# Antibody contacts on a cyclic-phosphate processing receiver domain

The site on this target, a cyclic-phosphate processing Receiver domain-containing protein, posed a mixed chemical problem. Glutamates lay among nonpolar side chains on a helix, flanked by loops bearing aromatic and acidic residues. An antibody Fv had to cover nonpolar surface without leaving buried charges unpaired. All structures and binding outcomes here were predicted by computation, and none came from an assay.

Target sequence: MKVFLDDERATPEGWVRTYWPEEVIALLENGQVTELSLDHDLGDDAHGTGYTVLLWLEEQVATRGFVPPLLKVHSANSSARVKMEAAIASIARLAGRMG

Starting Fv: VH: EVQLVQSGAEVKKPGSSVKVSCKASGGTFDMVLYSWVRQAPGQGLEWMGVIWPIAGVTDYAQKFQGRVTITADESTSTAYMELSSLRSEDTAVYYCARKDFETKEYGKIYWGQGTLVTVSS VL: NFMLTQPHSVSESPGKTVTISCTRSSGSYFINNYQWYQQRPGSAPTTVIYRGDKRPSGVPDRFSGSIDSSSNSASLTISGLKTEDEADYYCQSPGSRVLRWVFGGGTKLTVL

Backbone model:
């Protein structure tokens, strides 16, 4: 399935909407996610952001050999986008995708 | 305001099955998780399993794997828990609990009133 | 695979303050996702704190939750204790798999 994490934008056709990192992580743990597109700002940073998902993924790839989905960022927050893209590159390197 | 109304108390014989319903009112069905939790007399809360209907996800506690089935019916906004091969130690109050991903109180857990299931010969 | 440890019982006089601890044996993801439930005798549980420190509408502001990530624990604090607060209190968090739930053993609060 294709998973979209956003609290405001309309969900693209054929994508499953999620609102919070916990929901995305639950779907990833179930093993059915092929693509994941992430916003950063979800309306309450104390409850987590799109970056929270990437930190979890990085750890799972590094420690358990988790196979990550195709990762995209659709955040308009430019500083968040920079750090999220860096995390995606790190995940790809850990999974052997850059090599 | 979301309310969860469960089916009534049941008396069952060992070896039989029970199916408890949990009907939601005042909310949507789409962005919710239903968990089932039981409480034996004088004991604490024990998680049994979960369904996330729109995602098609279920998961069960190891203790109940193979005996519990959790389902949902979107058309009636109702979740179900079926426990098979009942034993006397399955005597408990069974609760449904619902987590909404919407609104100002997102992540809050709402509880049904409980359903007493008594297993005796 | 971890446990949540609560004291078995606590007691305090009306008008005083009590704190109930909930200590997680391992792991730290979703530390802010602790729930606290109040269960009066013969009744279903009700949520008094969600996401570690959030209070549902209708719950008195004398109930508060806190997180201490350095000790991997959550706390429920009840100030201005009333006799109606006498109940069992359970903490709960997501498990190692995020949709699974882990409950603490429960704490019986007596208001003397």
């Amino acid at each position: 399935m294709k998973v979209f994490l956003d609290d405001e934008r309309a969900t693209p056709e054929g994508w499953v909407r999620t609102y919070w990192p916990e929901e995305v992580i639950a779907l990833l743990e179930n093993g059915q996610v092929t693509e994941l597109s992430l916003d950063h700002d979800l309306g309450d940073d104390a409850h987590g952001t799109g970056y929270t998902v990437l930190l979890w993924l990085e750890e799972q790839v590094a420690t358990r050999g988790f196979v990550p989905p195709l990762l995209k960022v659709h955040s308009a927050n430019s500083s968040a986008r920079v750090k999220m893209e860096a995390a995606i590159a790190s995940i790809a390197r850990l999974a052997g995708r850059m090599g | 305001e979301v309310q969860l109304v469960q089916s009534g108390a049941e008396v069952k014989k060992p070896g039989s099955s029970v199916k408890v319903s949990c009907k939601a009112s005042g909310g949507t069905f789409d962005m919710v998780l239903y968990s089932w939790v039981r409480q034996a007399p004088g004991q604490g809360l024990e998680w049994m399993g979960v369904i996330w209907p729109i995602a098609g996800v279920t998961d069960y506690a190891q203790k109940f794997q193979g005996r519990v089935t959790i389902t949902a019916d979107e058309s009636t906004s109702t979740a179900y828990m079926e426990l098979s091969s009942l034993r006397s130690e399955d005597t408990a109050v069974y609760y449904c609990a619902r987590k909404d991903f919407e609104t100002k109180e997102y992540g809050k857990i709402y509880w049904g009133q409980g359903t007493l299931v008594t297993v005796s010969s | 695979n971890f446990m949540l440890t609560q004291p078995h019982s606590v007691s305090e006089s009306p008008g005083k303050t009590v704190t109930i601890s909930c200590t997680r044996s391992s792991g730290s993801y979703f530390i802010n996702n602790y729930q606290w439930y109040q269960q009066r005798p013969g009744s279903a549980p009700t949520t008094v704190i969600y996401r570690g420190d959030k209070r549902p509408s209708g719950v008195p502001d004398r109930f508060s939750g806190s997180i201490d990530s350095s000790s991997n624990s959550a706390s429920l604090t009840i100030s201005g204790l009333k006799t109606e607060d006498e109940a069992d209190y359970y903490c709960q968090s997501p498990g190692s798999r995020v949709l699974r739930w882990v409950f603490g053993g429960g704490t019986k609060l007596t208001v003397l």

Numbering is sequential along each chain, and antibody residues are marked VH or VL. Each variant was built on the best design so far and compared with it.

## The helical face and its borders

The variant with VH Val57Thr and VH Tyr106Phe was predicted to bind far worse. VH Val57 in CDR-H2 had rested against target Asn30, and VH Tyr106 in CDR-H3 against target Trp20 and His47. The variant could not be placed reliably, so its contacts offered no explanation.

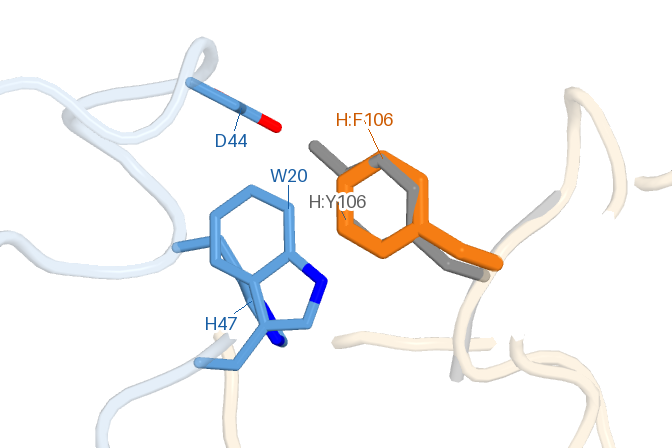
VH Tyr106Phe is overlaid on the earlier pose near target Trp20, Asp44 and His47, with the old side chain gray, the new one orange and target residues blue. Each close-up shows one of several predicted models, with close polar atoms joined by dashes; the text goes by what most predictions agree on, which may be fewer bonds.

In the model, VL Tyr29Leu with VL Leu99Val seemed to strongly disfavor complex formation. VL Tyr29 in CDR-L1 had met target Trp56 and hydrogen-bonded to Glu59, while VL Leu99 in CDR-L3 had covered target Ala26. Leucine cannot make that bond and valine has less reach, but no dependable pose emerged to support either explanation.

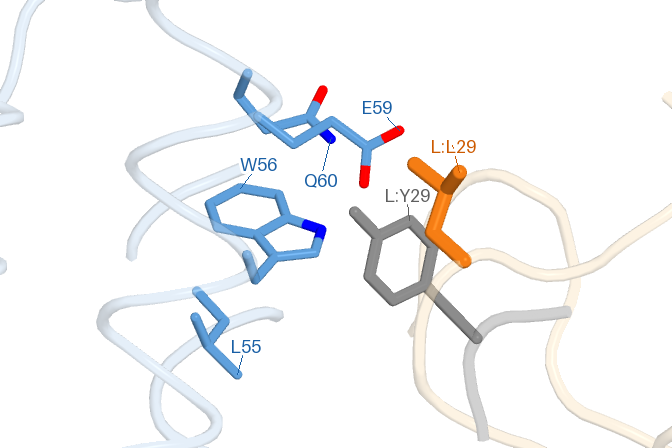
VL Tyr29Leu is shown beside target Leu55, Trp56, Glu59 and Gln60.

Predicted binding moved upward after VH Val57Ile and VH Thr103Lys. The larger isoleucine kept the contact with target Asn30. In CDR-H3, where threonine had lacked a steady partner, lysine formed a salt bridge with target Asp7. VL Lys54 also gained contact with target His47. Charge pairing or fuller packing may have helped, and both replacements were carried forward.

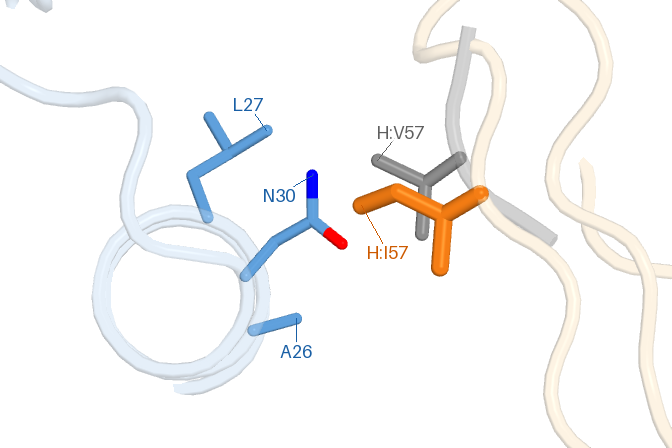
VH Val57Ile is shown beside target Ala26, Leu27 and Asn30.

## Around the target's aromatic loop

VH Tyr106Arg with VL Phe30Met appeared to impair modelled binding. Arginine lay against target Tyr19 and Trp20 but lacked tyrosine's hydrogen bond to Glu22. In CDR-L1, methionine touched target Thr52, whereas phenylalanine had reached Ile25 and Trp56. Exchanging either ring for a flexible chain could have been costly.

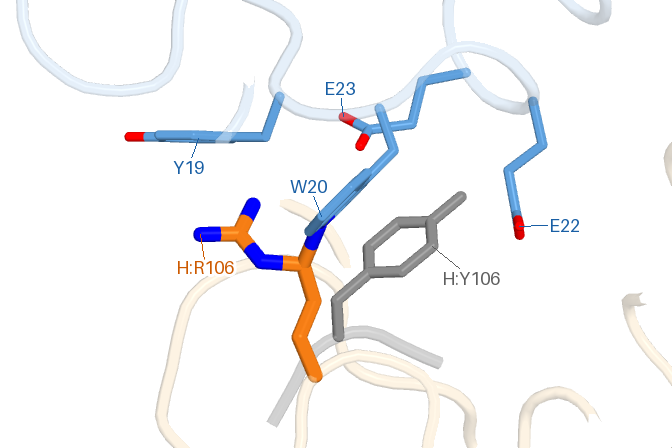
VH Tyr106Arg appears with target Tyr19, Trp20, Glu22 and Glu23.

The variant with VH Ile57Val and VL Asn32Ser was expected to bind worse. Valine still met target Asn30, though with less nonpolar bulk. In CDR-L1, the shorter serine lost asparagine's hydrogen bond to the backbone of target Ala46 and only grazed His47. The two effects could not be separated.

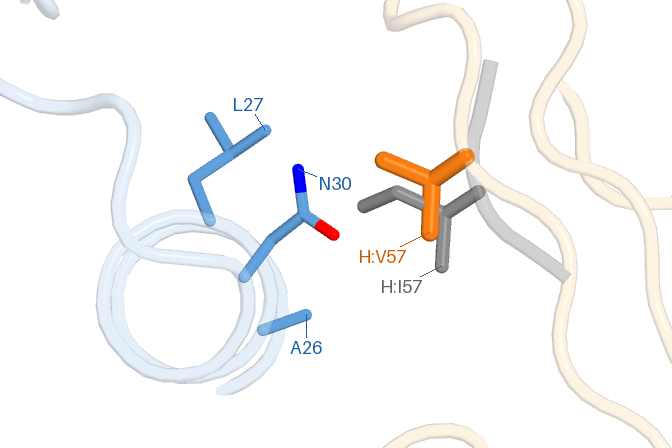
VH Ile57Val appears with target Ala26, Leu27 and Asn30.

VH Phe101Leu with VL Arg97Tyr was predicted to disfavor complex formation sharply. In CDR-H3, phenylalanine had pressed against target Glu23, whereas leucine only skimmed it and Tyr19. In CDR-L3, tyrosine stayed against target Glu29 but lacked arginine's complementary charge, and neighboring VL Val98 stopped packing there. New contacts from VH Lys103 to target Tyr19 and the Asp7 backbone apparently did not compensate.

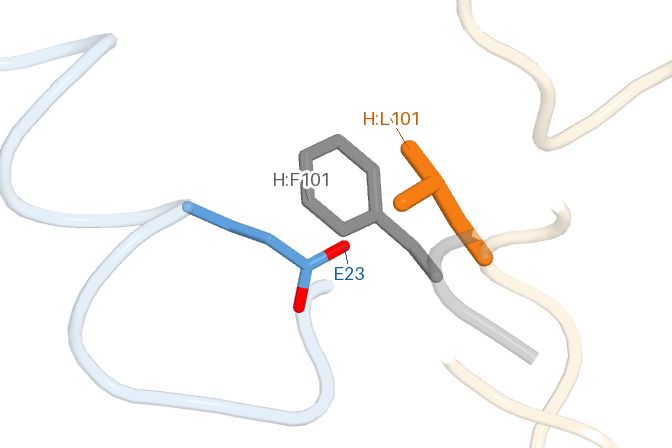
VH Phe101Leu is shown beside target Glu23.

Computed binding moved neither clearly up nor down after VH Tyr106Gly and VL Asn32Pro, and the pair was not kept. Neither new residue held a steady contact, giving up packing on target Trp20 and hydrogen bonds to Glu22 and the Ala46 backbone. VL Ile31 gained target Pro21, but other packing was lost. The contacts did not explain this tolerance, though glycine and proline can both reshape loops.

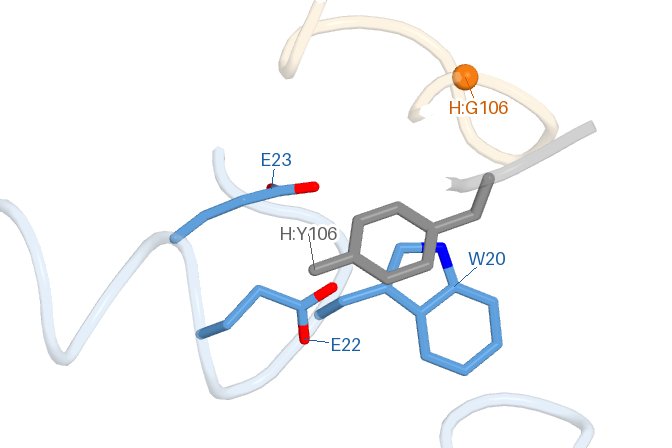
VH Tyr106Gly appears with target Trp20, Glu22 and Glu23.

## CDR-H2 and the strands beside the helix

VH Ala55Phe appeared to improve predicted binding and was carried forward. Alanine in CDR-H2 had scarcely reached target Leu27. The ring lay against that helix residue and extended to Met1 and Val16 on the target's strands, while VH Lys103 gained a hydrogen bond to the backbone of target Asp7. This replacement was made alone, so the gain belonged to it, probably through burial of the nonpolar patch.

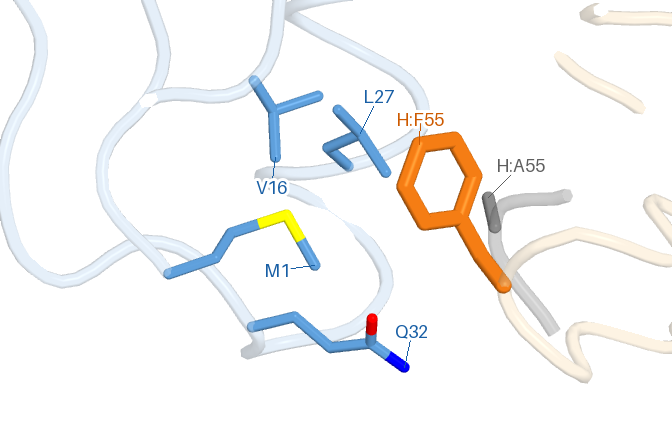
VH Ala55Phe is shown among target Met1, Val16, Leu27 and Gln32.

The variant with VH Phe55Ser and VL Phe30Leu bound worse in the prediction. The small, polar serine gave up target Met1 and Val16 and only brushed Leu27. Leucine found no lasting partner where VL Phe30 had met target Ile25 and Thr52. Reduced packing on either side was a plausible cause.

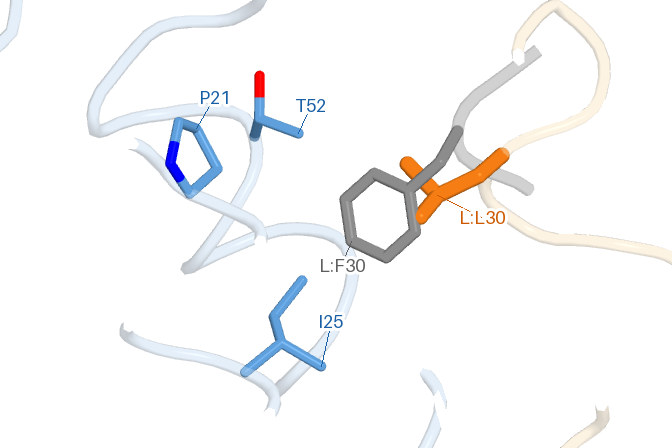
VL Phe30Leu appears with target Pro21, Ile25 and Thr52.

Relative to the best design so far, VH Trp52Tyr with VH Phe55Pro seemed to greatly disfavor the modelled complex. The CDR-H2 tryptophan had spanned target Glu23, Ala26 and Leu27, whereas tyrosine offered only a hydrogen bond to Glu23. Proline retained target Leu27 but missed the strands. The lost nonpolar coverage likely outweighed polar gains, including a salt bridge from VL Arg51 to target Asp44.

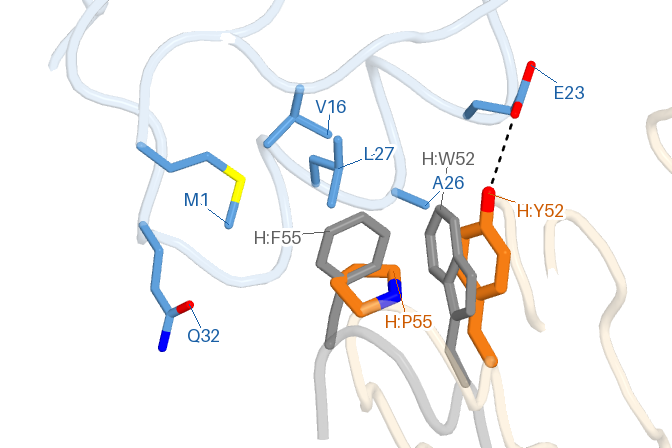
VH Phe55Pro and VH Trp52Tyr are shown among target Met1, Val16, Glu23, Ala26 and Leu27.

## Both ends of the helix

Per the model, binding moved steeply downward after VH Tyr106Val and VL Arg97His. Valine lost tyrosine's contacts with target Tyr19, Trp20 and Glu23. Histidine, shorter than arginine and mostly neutral, stayed beside target Glu29 without the hydrogen bond to its backbone. Since glycine had been tolerated at VH 106 in another pairing, the missing ring was not a sufficient explanation.

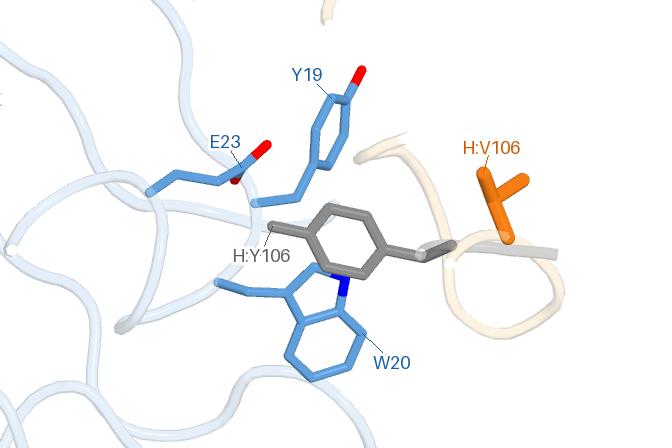
VH Tyr106Val appears with target Tyr19, Trp20 and Glu23.

VH Ile57His with VL Phe30Leu appeared to weaken computed binding. Histidine added a hydrogen bond to target Asn30 but lost isoleucine's contact with Gln32. Leucine met target Trp56 instead of Ile25 and Thr52, and VL Asp53 lost its hydrogen bond to target His47. The new bond seemed not to repay these losses.

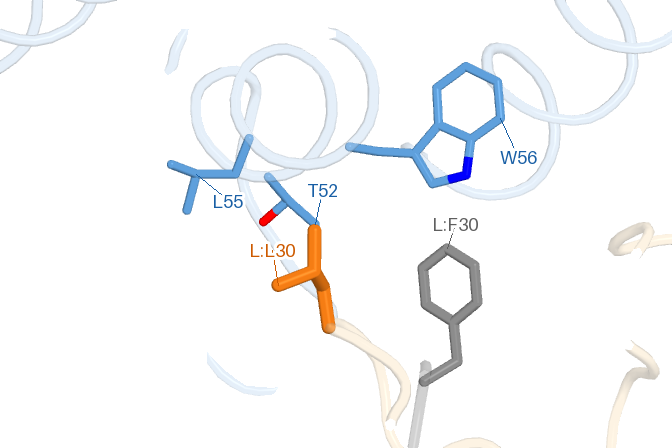
VL Phe30Leu is shown near target Thr52, Leu55 and Trp56, with the old binder overlaid on the new pose.

The variant with VL Tyr29Met and VL Leu99Gln was expected to bind much worse. VL Tyr29 had no stable contact at this stage, while VL Leu99 still covered target Ala26. A polar amide may have suited that methyl group poorly, but the variant's placement was too uncertain to tell.

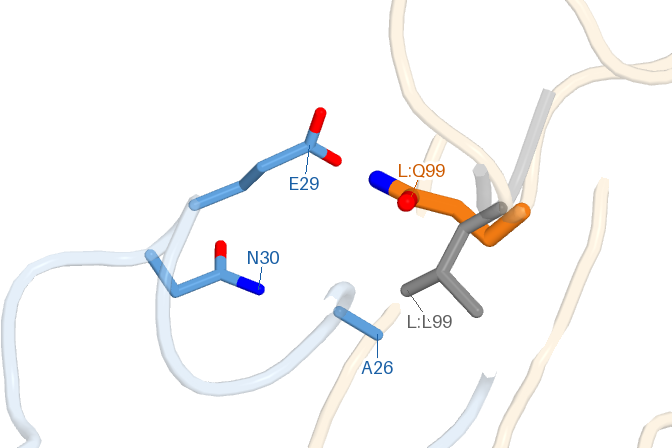
VL Leu99Gln appears with target Ala26, Glu29 and Asn30.

VH Ile57Asn with VL Asp53Ser was predicted to disfavor complex formation. Asparagine exchanged packing against target Asn30 and Gln32 for hydrogen bonds to them. In CDR-L2, serine lost aspartate's bond to target His47. Exposed amides already bond well with water, which may explain why pairing them brought no evident benefit.

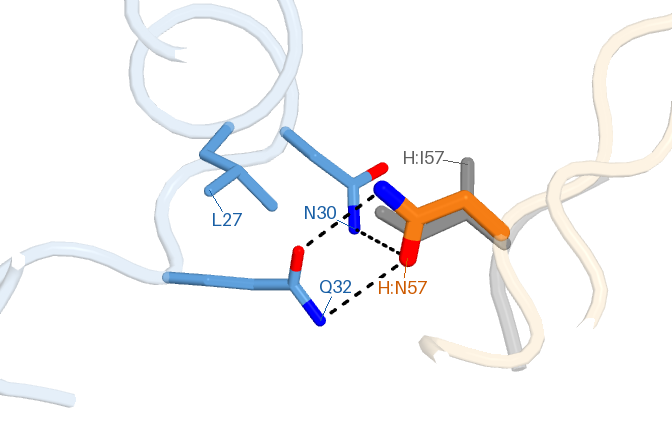
VH Ile57Asn is shown beside target Leu27, Asn30 and Gln32.

## The junction of aromatic loop and helix

Modelled binding moved upward after VH Met31Glu and VH Phe101Ile, and both were kept. In CDR-H1, methionine had grazed target Arg17 and Glu23, and glutamate merely grazed Tyr19. Isoleucine skimmed target Tyr19 and Glu23 without phenylalanine's firmer packing. Salt bridges from VH Lys99 to target Glu22 and from VL Lys54 to target Asp44 disappeared, as did the bond from VL Arg97 to the target Glu29 backbone. The contacts left this gain unexplained.

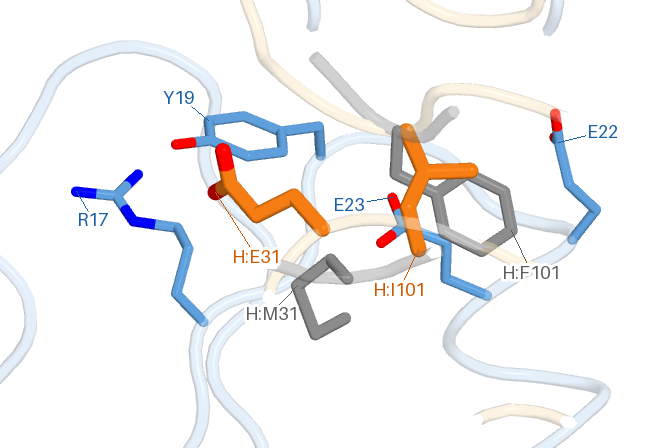
VH Phe101Ile and VH Met31Glu appear with target Arg17, Tyr19, Glu22 and Glu23.

VH Tyr106Ile with VL Ser96Lys appeared to impair predicted binding severely. Isoleucine touched target Trp20 and His47 but lost Tyr19 and the hydrogen bonds to Glu22 and Glu23. In CDR-L3, lysine brushed target Glu29, as serine had, and also approached target Arg64. Like-charge repulsion or a branched side chain in CDR-H3 may have contributed.

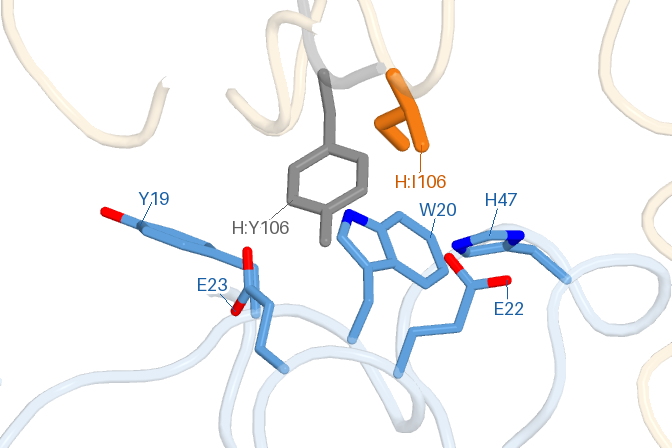
VH Tyr106Ile is shown among target Tyr19, Trp20, Glu22, Glu23 and His47.

## The whole interface

The best design overall carried Met31Glu, Ala55Phe, Val57Ile, Phe101Ile and Thr103Lys in VH, with VL unchanged. It was predicted to bind far better than the start, with a confidently modelled interface.

Final Fv: VH: EVQLVQSGAEVKKPGSSVKVSCKASGGTFDEVLYSWVRQAPGQGLEWMGVIWPIFGITDYAQKFQGRVTITADESTSTAYMELSSLRSEDTAVYYCARKDIEKKEYGKIYWGQGTLVTVSS VL: NFMLTQPHSVSESPGKTVTISCTRSSGSYFINNYQWYQQRPGSAPTTVIYRGDKRPSGVPDRFSGSIDSSSNSASLTISGLKTEDEADYYCQSPGSRVLRWVFGGGTKLTVL

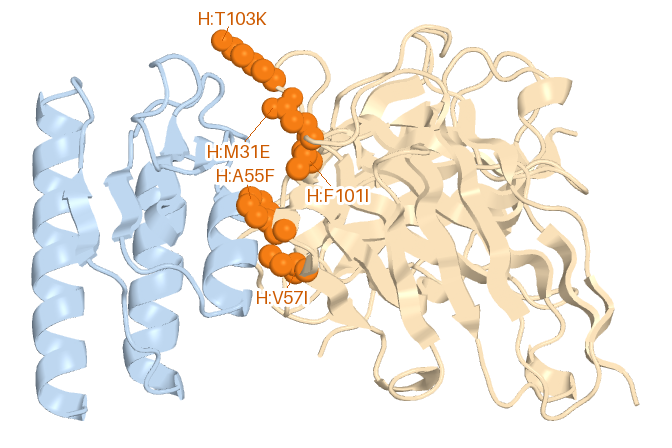
The final complex is shown with the target pale blue, the binder pale orange and side chains that differ from the start as orange spheres.

The predictions favored broad nonpolar coverage from CDR-H2: tryptophan at VH 52 over target Glu23, Ala26 and Leu27, isoleucine at VH 57 against target Asn30, and phenylalanine at VH 55 over target Met1, Val16 and Leu27. Only the last was tested alone. VL Val98 and VL Leu99 covered more of the helix around target Ala26, with VL Arg97 beside target Glu29.

At the target's loops, the favored design placed VH Lys103 by target Asp7 and VL Arg51 against target Trp20 and His47. VH Tyr106 joined aromatic packing on target Tyr19 and Trp20 with hydrogen bonds to Glu22 and Glu23, although glycine was tolerated there alongside VL Pro32.

With the caution that these came from paired replacements, the predictions argued against smaller side chains at VH 52 and VH 55, polar ones at VH 57, and replacing VL Tyr29, VL Phe30, VL Arg97 or VL Leu99. Trading nonpolar packing in CDR-H2 for hydrogen bonds was not favored in any variant that did so.